Improving a nanobody against an acyl carrier protein, one step at a time

The target was an acyl carrier protein from Alphaproteobacteria, one of the small proteins that carry growing acyl chains during fatty acid synthesis. The binder was a nanobody, a single antibody domain whose loops CDR1, CDR2 and CDR3 can contact a target. Every structure and every outcome described here was computed by a model; none was measured in a laboratory.

Target sequence: MTGRTTVIDIANGVREVIEYHLGAAKAGMTEDARLTDLGADSIDLYELVMSLEEKFNINIDDRDAQRLTTVGDTIEFIKSRLS

Starting nanobody: EVQLLESGGGLVQPGGSLRLSCAASGRSISDYNIGWFRQAPGKGREFVATITQLGLFTYYGDSVKGRFTISRDNSKNTAYLQMNSLRAEDTAVYYCAAAGGGLAGLPLPERYDYWGQGTQVTVSS

Predicted starting complex, target first:
Amino acid sequence: MTGRTTVIDIANGVREVIEYHLGAAKAGMTEDARLTDLGADSIDLYELVMSLEEKFNINIDDRDAQRLTTVGDTIEFIKSRLS
Amino acid sequence: EVQLLESGGGLVQPGGSLRLSCAASGRSISDYNIGWFRQAPGKGREFVATITQLGLFTYYGDSVKGRFTISRDNSKNTAYLQMNSLRAEDTAVYYCAAAGGGLAGLPLPERYDYWGQGTQVTVSS
Repeated sequence: MTGRTTVIDIANGVREVIEYHLGAAKAGMTEDARLTDLGADSIDLYELVMSLEEKFNINIDDRDAQRLTTVGDTIEFIKSRLS
Repeated sequence: EVQLLESGGGLVQPGGSLRLSCAASGRSISDYNIGWFRQAPGKGREFVATITQLGLFTYYGDSVKGRFTISRDNSKNTAYLQMNSLRAEDTAVYYCAAAGGGLAGLPLPERYDYWGQGTQVTVSS
């Protein structure tokens, strides 16, 4: 359960951060949902990435941030940095 | 080690414009997030602006938002601060600084490992 619970916690944690910063309803946060379609402008994206770094205690640079197009992209990125 | 050298400071009238340059040497600026800070006499360093390694994000201090624009040209190993609508309270020594790593804490001066010597900007009627 530990490994599975950690993966579930990552996905939930990412969605909570997105909901907090963008105000998006969880029903609209499918894995293919684009962060820009959920209402993110440039300042929102900066603050979102900053919150993810703090929550998960990782570094996300510009090159990494370019890969964070969708909710799913973001979850997979965080999972890869924590494995 | 990256070395940073600011230029473009000077005396300007209120409402005027200046463009500061931050030329890097020793290392490619593309490895760094770049920040501009300023320090007026008797005050601490104030965050002005930051631009991330590829320019994906920019962030500005409240006192300069809408008037200043940070940019970078990685092919020229240089970052810039365009300062428009200058006011007397913009008078300060302006420093550029470089930080590797992620995006957290970039408004904080302690996040930056490398600093230029500064260039004086004086806004006076």

Residues are numbered sequentially along each chain as shown, not by an antibody scheme.

The site on the target combined a greasy patch with a charged rim. Leu45, Tyr46, Val49, Met50 and Ala65 offered nonpolar or aromatic surface; Glu53, Glu54, Asp61 and Asp62 supplied negative charge, and Arg63 a positive one. In the starting model, the binder's CDR2 lay along Asp62, where Thr52 made a hydrogen bond and Leu54, Gly55 and Leu56 made others through their backbones. Phe57 of the binder rested against Leu45, Tyr46 and Ala65, while Tyr59 touched Tyr46. From CDR3, binder Leu103 reached Tyr46 and Val49, and Ala104 met Glu53. Each mutant below was built on the incumbent, the best design so far.

Mutant: Q53M+F57W+A104L; predicted classification: affinity-enhancing. In CDR2, Gln53 had made only glancing contact with the target, whereas Met53 lay against Asp61 and made a backbone hydrogen bond to Asp62. Trp57 kept the contacts of Phe57, added Asp62, and hydrogen-bonded to Ser42 and its backbone. In CDR3, Leu104 extended the contact from Glu53 to Glu54. The binder's Asp31 also gained a salt bridge with target Arg63. The larger side chains probably covered more of the site, but the three swaps came together and cannot be ranked. The mutant became the incumbent.

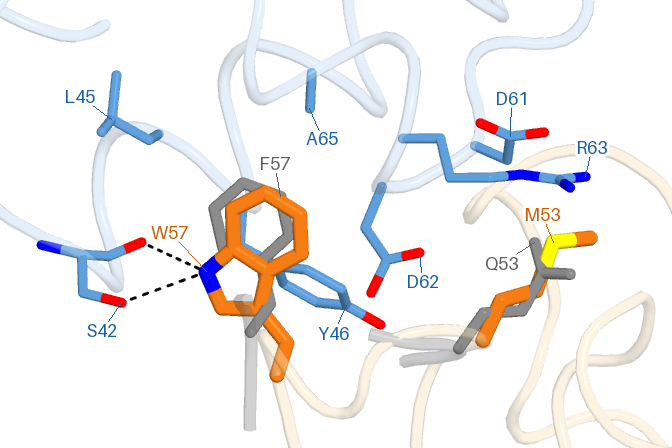
Close-up of Q53M and F57W, with the old side chains in gray, the new ones in orange, and the target's Ser42, Leu45, Tyr46, Asp61, Asp62, Arg63 and Ala65 in blue. The close-ups each come from a single predicted structure, whose polar contacts are dashed; the discussion ignores those that don't recur across predictions.

Upon L103V, the complex with the target was predicted to form about as readily. This CDR3 residue of the binder had touched target Tyr46 and Val49 and made a backbone hydrogen bond to Glu53. The shorter valine kept Tyr46 and the hydrogen bond but lost Val49, and the binder's Leu56 lost its contact with Gln66. The retained contacts may have been enough to offset those losses. The incumbent stayed.

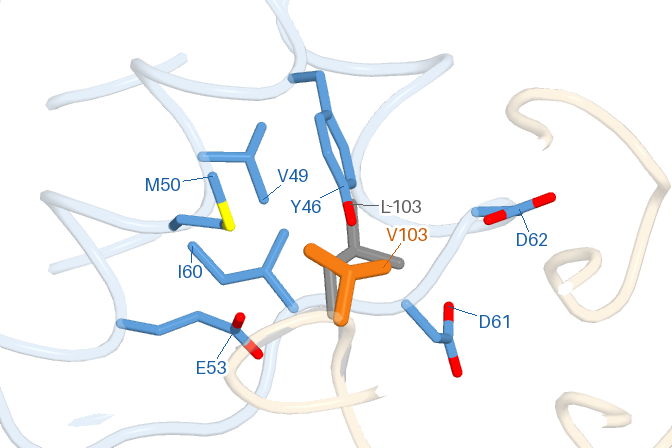
Close-up of L103V, with the target's Tyr46, Val49, Met50, Glu53, Ile60, Asp61 and Asp62.

For the L54I variant, the predicted strength of binding grew. Leu54, in the binder's CDR2, had met target Asp62 and Arg63 and made a backbone hydrogen bond to Asp62. Ile54 kept all of this and added Gln66. Nearby, the binder's Gly55 regained a backbone hydrogen bond to Asp62, and Leu103 reached Asp61. Leucine and isoleucine are equally greasy and equal in size, so the gain plausibly came from the changed branching. The swap was carried forward.

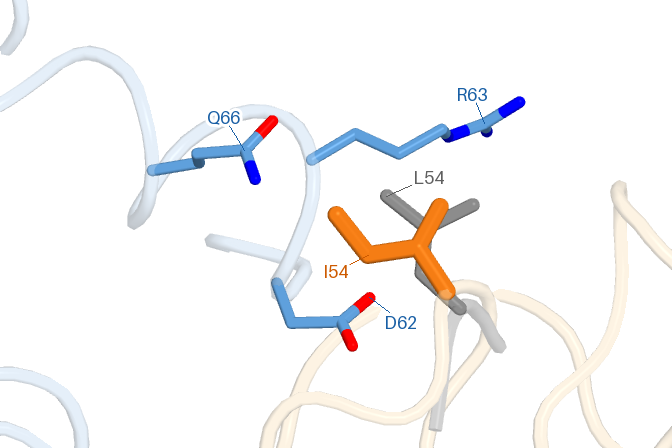
Close-up of L54I, with the target's Asp62, Arg63 and Gln66.

Entry for G55Y+G102Y+L104R; relative to the incumbent, predicted binding deteriorated greatly. Gly55 had given a backbone hydrogen bond to target Asp62, Gly102 had only brushed the loop around Asn59, and Leu104 had covered Met50 and Glu54 while its backbone bonded to Glu53. The model could not place any of the three new side chains with confidence. An arginine beside two glutamates might look attractive on charge alone, but it arrived with two bulky tyrosines in place of glycines, and the blame cannot be divided. The incumbent stayed.

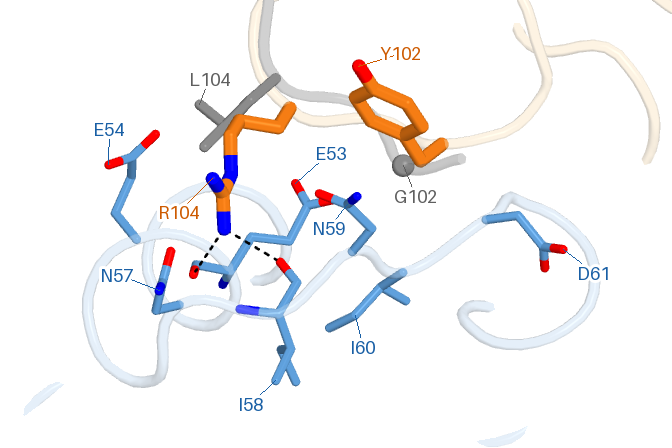
Close-up of G102Y and L104R, with the target's Glu53, Glu54, Asn57, Ile58, Asn59, Ile60 and Asp61.

It was the G101Y variant whose binding to the target was assessed next, and that binding was predicted to be weaker than the incumbent's. Gly101, in the binder's CDR3, had come only lightly near target Asn59 and Asp61. Tyr101 pressed against both and hydrogen-bonded to Arg81. These added contacts do not explain the decline, which is a reminder that more contact need not mean better predicted binding. The incumbent stayed.

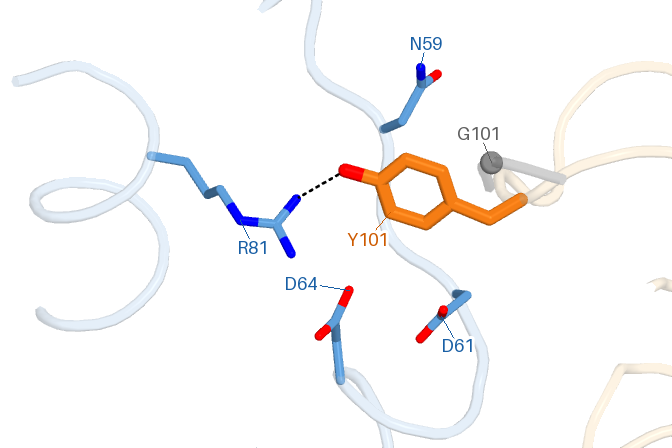
Close-up of G101Y, with the target's Asn59, Asp61, Asp64 and Arg81.

Annotation for the binder: W57N was predicted to make it bind the target far worse. Trp57 had spanned Leu45, Tyr46, Asp62 and Ala65 of the target and hydrogen-bonded to Ser42. Asn57 touched only Tyr46, and the modelled pose shifted. A small polar side chain probably could not replace a broad aromatic one on this greasy patch. The incumbent stayed.

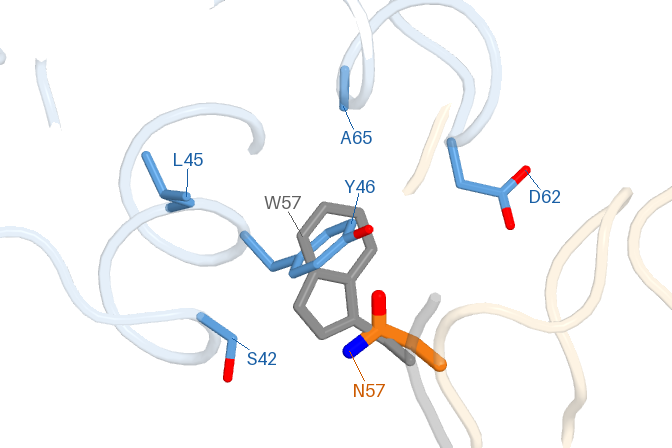
Close-up of W57N, with the target's Ser42, Leu45, Tyr46, Asp62 and Ala65.

Mutant: M53W; predicted classification: affinity-reducing, by a wide margin. Met53, in the binder's CDR2, had rested on target Asp61 and made a backbone hydrogen bond to Asp62. The model found no reliable placement for Trp53. One plausible reason is size, since tryptophan is bulkier and more rigid than methionine. The incumbent stayed.

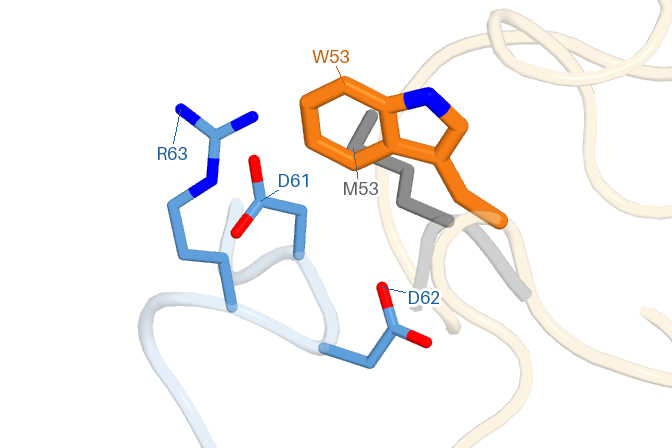
Close-up of M53W, with the target's Asp61, Asp62 and Arg63.

Upon Y59I, the complex with the target was predicted to form more readily. Tyr59, at the far end of the binder's CDR2, had touched only target Tyr46, and Ile59 touched the same residue. The list of contacts therefore does not account for the gain, though a compact greasy side chain may simply have suited this spot better. The swap was carried forward.

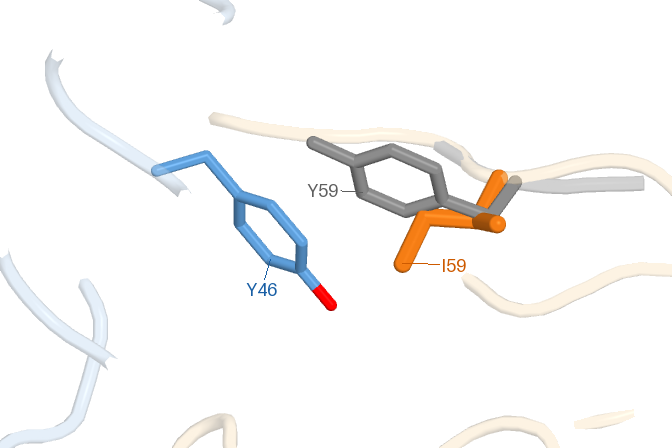
Close-up of Y59I, with the target's Tyr46.

For the S30L+L56F+L103F variant, the predicted strength of binding shrank greatly. Leu30, in CDR1, gained a backbone hydrogen bond to target Arg63, where Ser30 had made only slight contact. Phe56 kept the contacts of Leu56 with Asp62 and Gln66. Phe103 kept those of Leu103 and added several, including Ile60 and Asp62. The visible loss was the salt bridge between binder Asp31 and target Arg63, which may have contributed. No single swap can be blamed. The incumbent stayed.

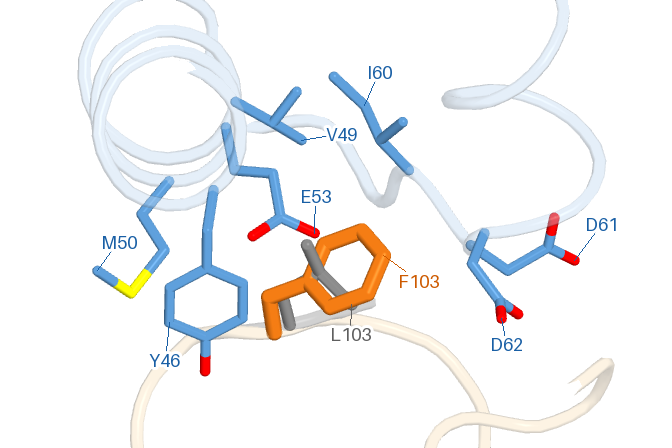
Close-up of L103F, with the target's Tyr46, Val49, Met50, Glu53, Ile60, Asp61 and Asp62.

Entry for T52N; relative to the incumbent, predicted binding deteriorated greatly. Thr52, in the binder's CDR2, had lain against target Asp62 and hydrogen-bonded to it. Asn52 could not be placed with confidence. Asparagine is polar too, but it lacks threonine's hydroxyl and methyl groups, which may matter in this spot. The incumbent stayed.

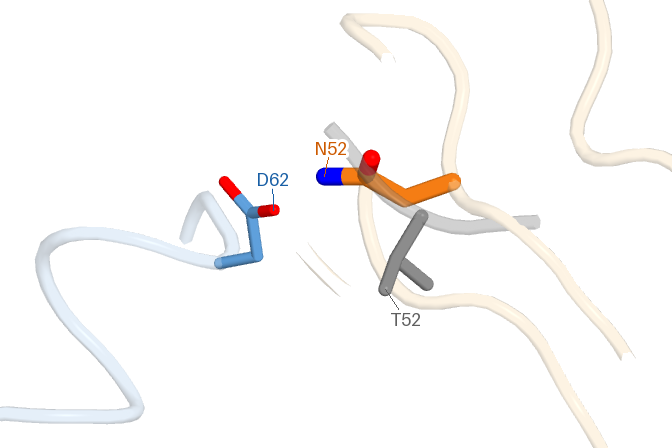
Close-up of T52N, with the target's Asp62.

It was the S30Y+I54V+G55A variant whose binding to the target was assessed next, and that binding was predicted to be far weaker than the incumbent's. Ser30 had grazed target Arg63, Ile54 had covered Asp62, Arg63 and Gln66, and Gly55 had made a backbone hydrogen bond to Asp62. None of the replacements settled into a dependable position. Two of the swaps were small and one was large, but nothing here separates their effects. The incumbent stayed.

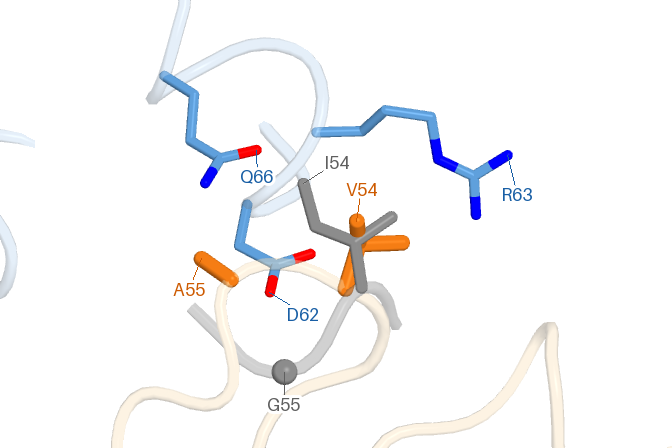
Close-up of I54V and G55A, with the target's Asp62, Arg63 and Gln66.

Annotation for the binder: T52S was predicted to make it bind the target worse, though the drop was smaller than with T52N. Ser52 kept both the hydrogen bond and the contact with target Asp62. Elsewhere, binder Leu104 gained contact with Glu53 while Leu103 lost Asp61. Serine has threonine's hydroxyl but not its methyl, so the missing methyl may explain the decline. The incumbent stayed.

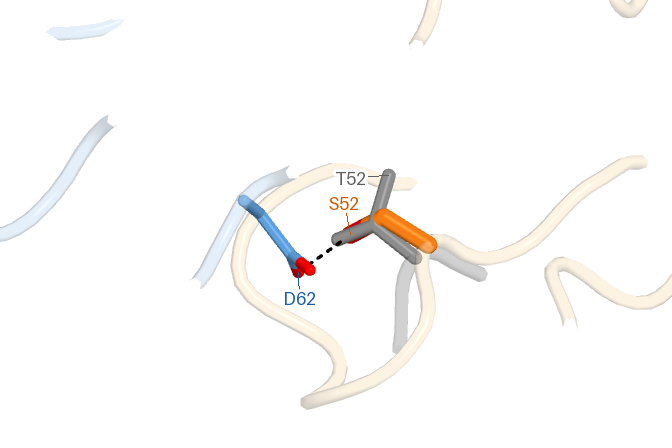
Close-up of T52S, with the target's Asp62.

Mutant: W57V; predicted classification: affinity-reducing, again by a wide margin. Val57 kept only the contact with target Tyr46, losing Leu45, Asp62, Ala65 and the hydrogen bonds to Ser42. Valine is greasy, unlike asparagine, yet both fell far short, which suggests that the size of the tryptophan mattered as well as its character. The incumbent stayed.

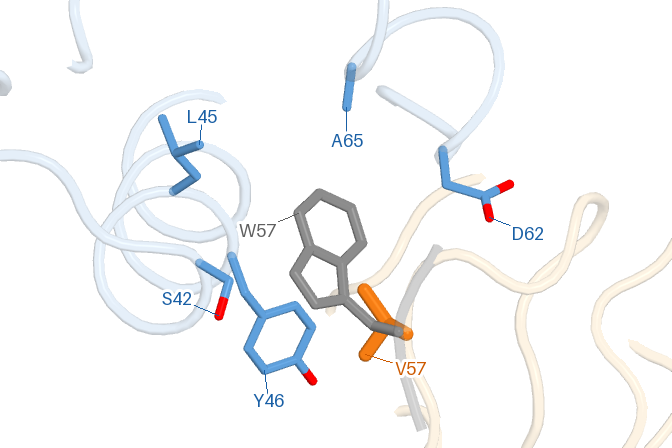
Close-up of W57V, with the target's Ser42, Leu45, Tyr46, Asp62 and Ala65.

Upon T52R, the complex with the target was predicted to form far less readily. Arginine's positive charge might seem a match for target Asp62, but the model gave Arg52 no trustworthy position. Its length was probably too much for a place held by compact threonine. The incumbent stayed.

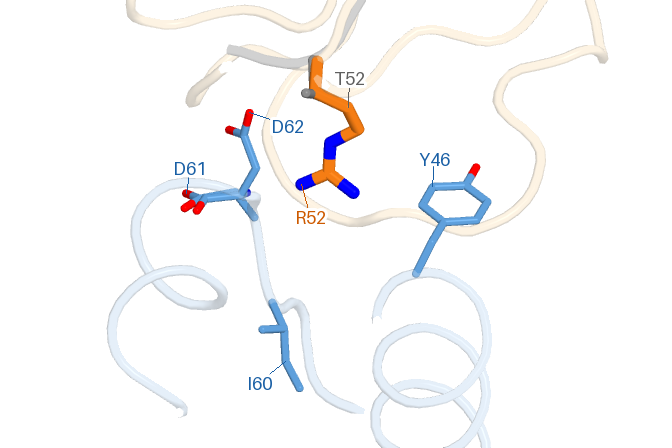
Close-up of T52R, the variant laid onto the earlier design's pose, with the target's Tyr46, Ile60, Asp61 and Asp62.

For the S30Q+T52N+L103H variant, the predicted strength of binding shrank greatly. All three new side chains lacked a confident placement, so the contacts of Thr52 with target Asp62 and of Leu103 with Tyr46, Val49 and Asp61 could no longer be relied on. T52N had already been very damaging alone and may account for much of this; the parts played by S30Q and L103H remain unknown. The incumbent stayed.

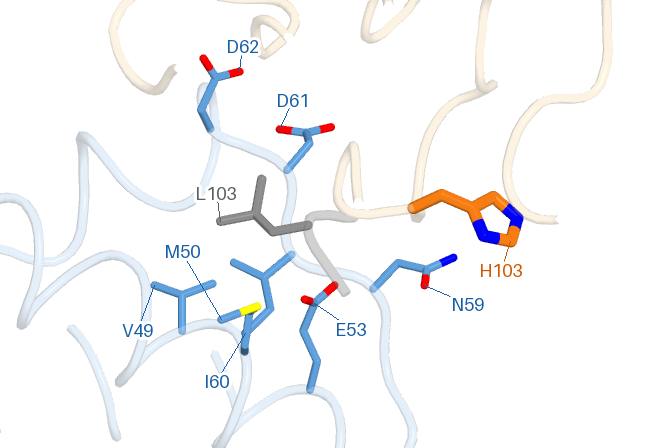
Close-up of L103H, the variant laid onto the earlier design's pose, with the target's Val49, Met50, Glu53, Asn59, Ile60, Asp61 and Asp62.

Entry for G101H; relative to the incumbent, predicted binding persisted about unchanged. His101, like the glycine before it in the binder's CDR3, made only faint contact with target Asn59 and Asp61. With so little altered at the interface, a flat result was unsurprising. The incumbent stayed.

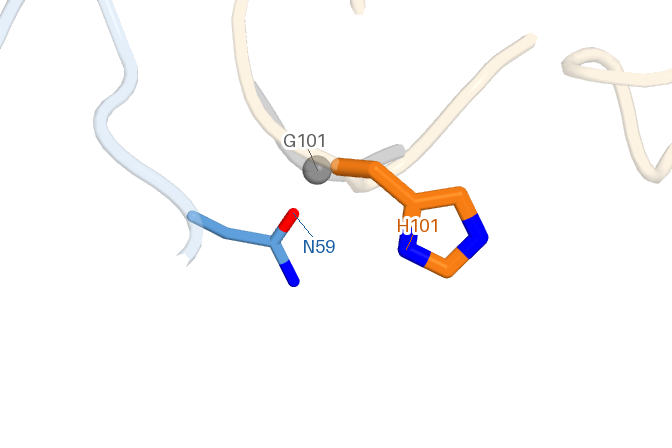
Close-up of G101H, with the target's Asn59.

It was the G101S variant whose binding to the target was assessed next, and that binding was predicted to be about on par with the incumbent's. Ser101 rested on target Asn59 and hydrogen-bonded to Asp61, and the binder's Gly102 added a backbone hydrogen bond to Asp61. Against this, Leu103 lost its contact with Asp61. The gains and the loss may have roughly cancelled. The incumbent stayed.

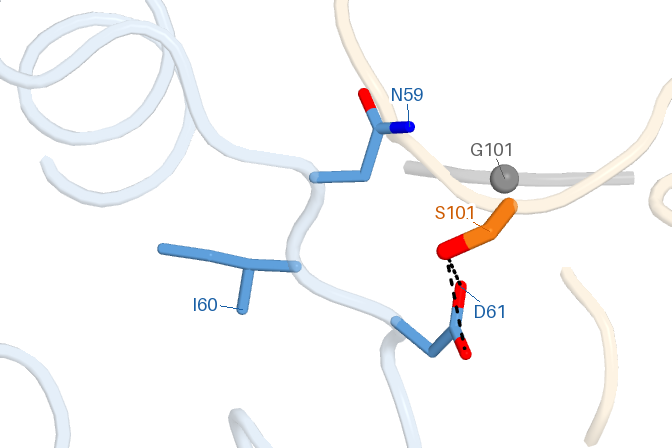
Close-up of G101S, with the target's Asn59, Ile60 and Asp61.

The best design overall was therefore the one reached with Y59I, which carried Q53M, L54I, F57W, Y59I and A104L together. Its binding was predicted to be far stronger than that of the starting nanobody.

Final nanobody: EVQLLESGGGLVQPGGSLRLSCAASGRSISDYNIGWFRQAPGKGREFVATITMIGLWTIYGDSVKGRFTISRDNSKNTAYLQMNSLRAEDTAVYYCAAAGGGLLGLPLPERYDYWGQGTQVTVSS

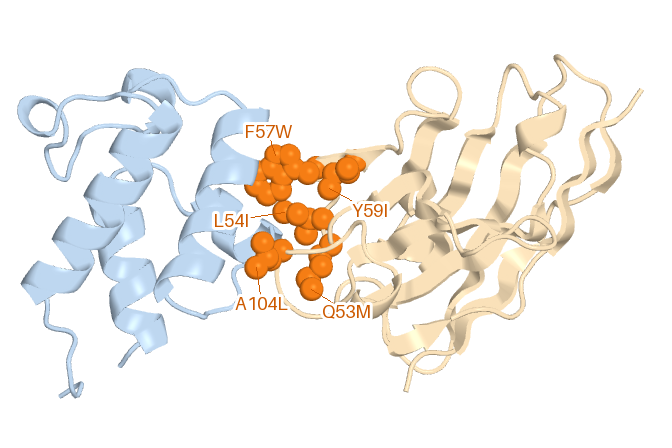
The whole final complex, with the target in pale blue, the binder in pale orange, and the side chains that differ from the start shown as orange spheres.

Taken together, the predictions favor a binder whose CDR2 follows target Asp62 closely while a large aromatic side chain covers the neighboring greasy patch. Position 57 carried much of the interface: tryptophan reached Leu45, Tyr46 and Ala65 and bonded to Ser42, and neither a small polar nor a small greasy residue could stand in for it. Position 52 favored threonine, compact and bearing a hydroxyl; serine was a poorer substitute, and asparagine and arginine were much worse. Position 53 accepted flexible methionine but not tryptophan. Position 54 favored isoleucine over leucine, and position 59 favored isoleucine over tyrosine.

Other lessons are looser. Leucine at 104 arrived in a successful group, and arginine there appeared only in a failed one. At 103, leucine and valine were about equal, while phenylalanine and histidine were tried only in company. Glycine at 55 gave a backbone hydrogen bond to Asp62, and both groups that replaced it failed. Position 101 tolerated histidine and serine but not tyrosine. Keeping binder Asp31 paired with target Arg63 also looks sensible, though that residue was never itself changed. The predictions advise against shrinking the tryptophan, crowding positions 52 and 53, or assuming that an opposite charge or an extra contact will help by itself.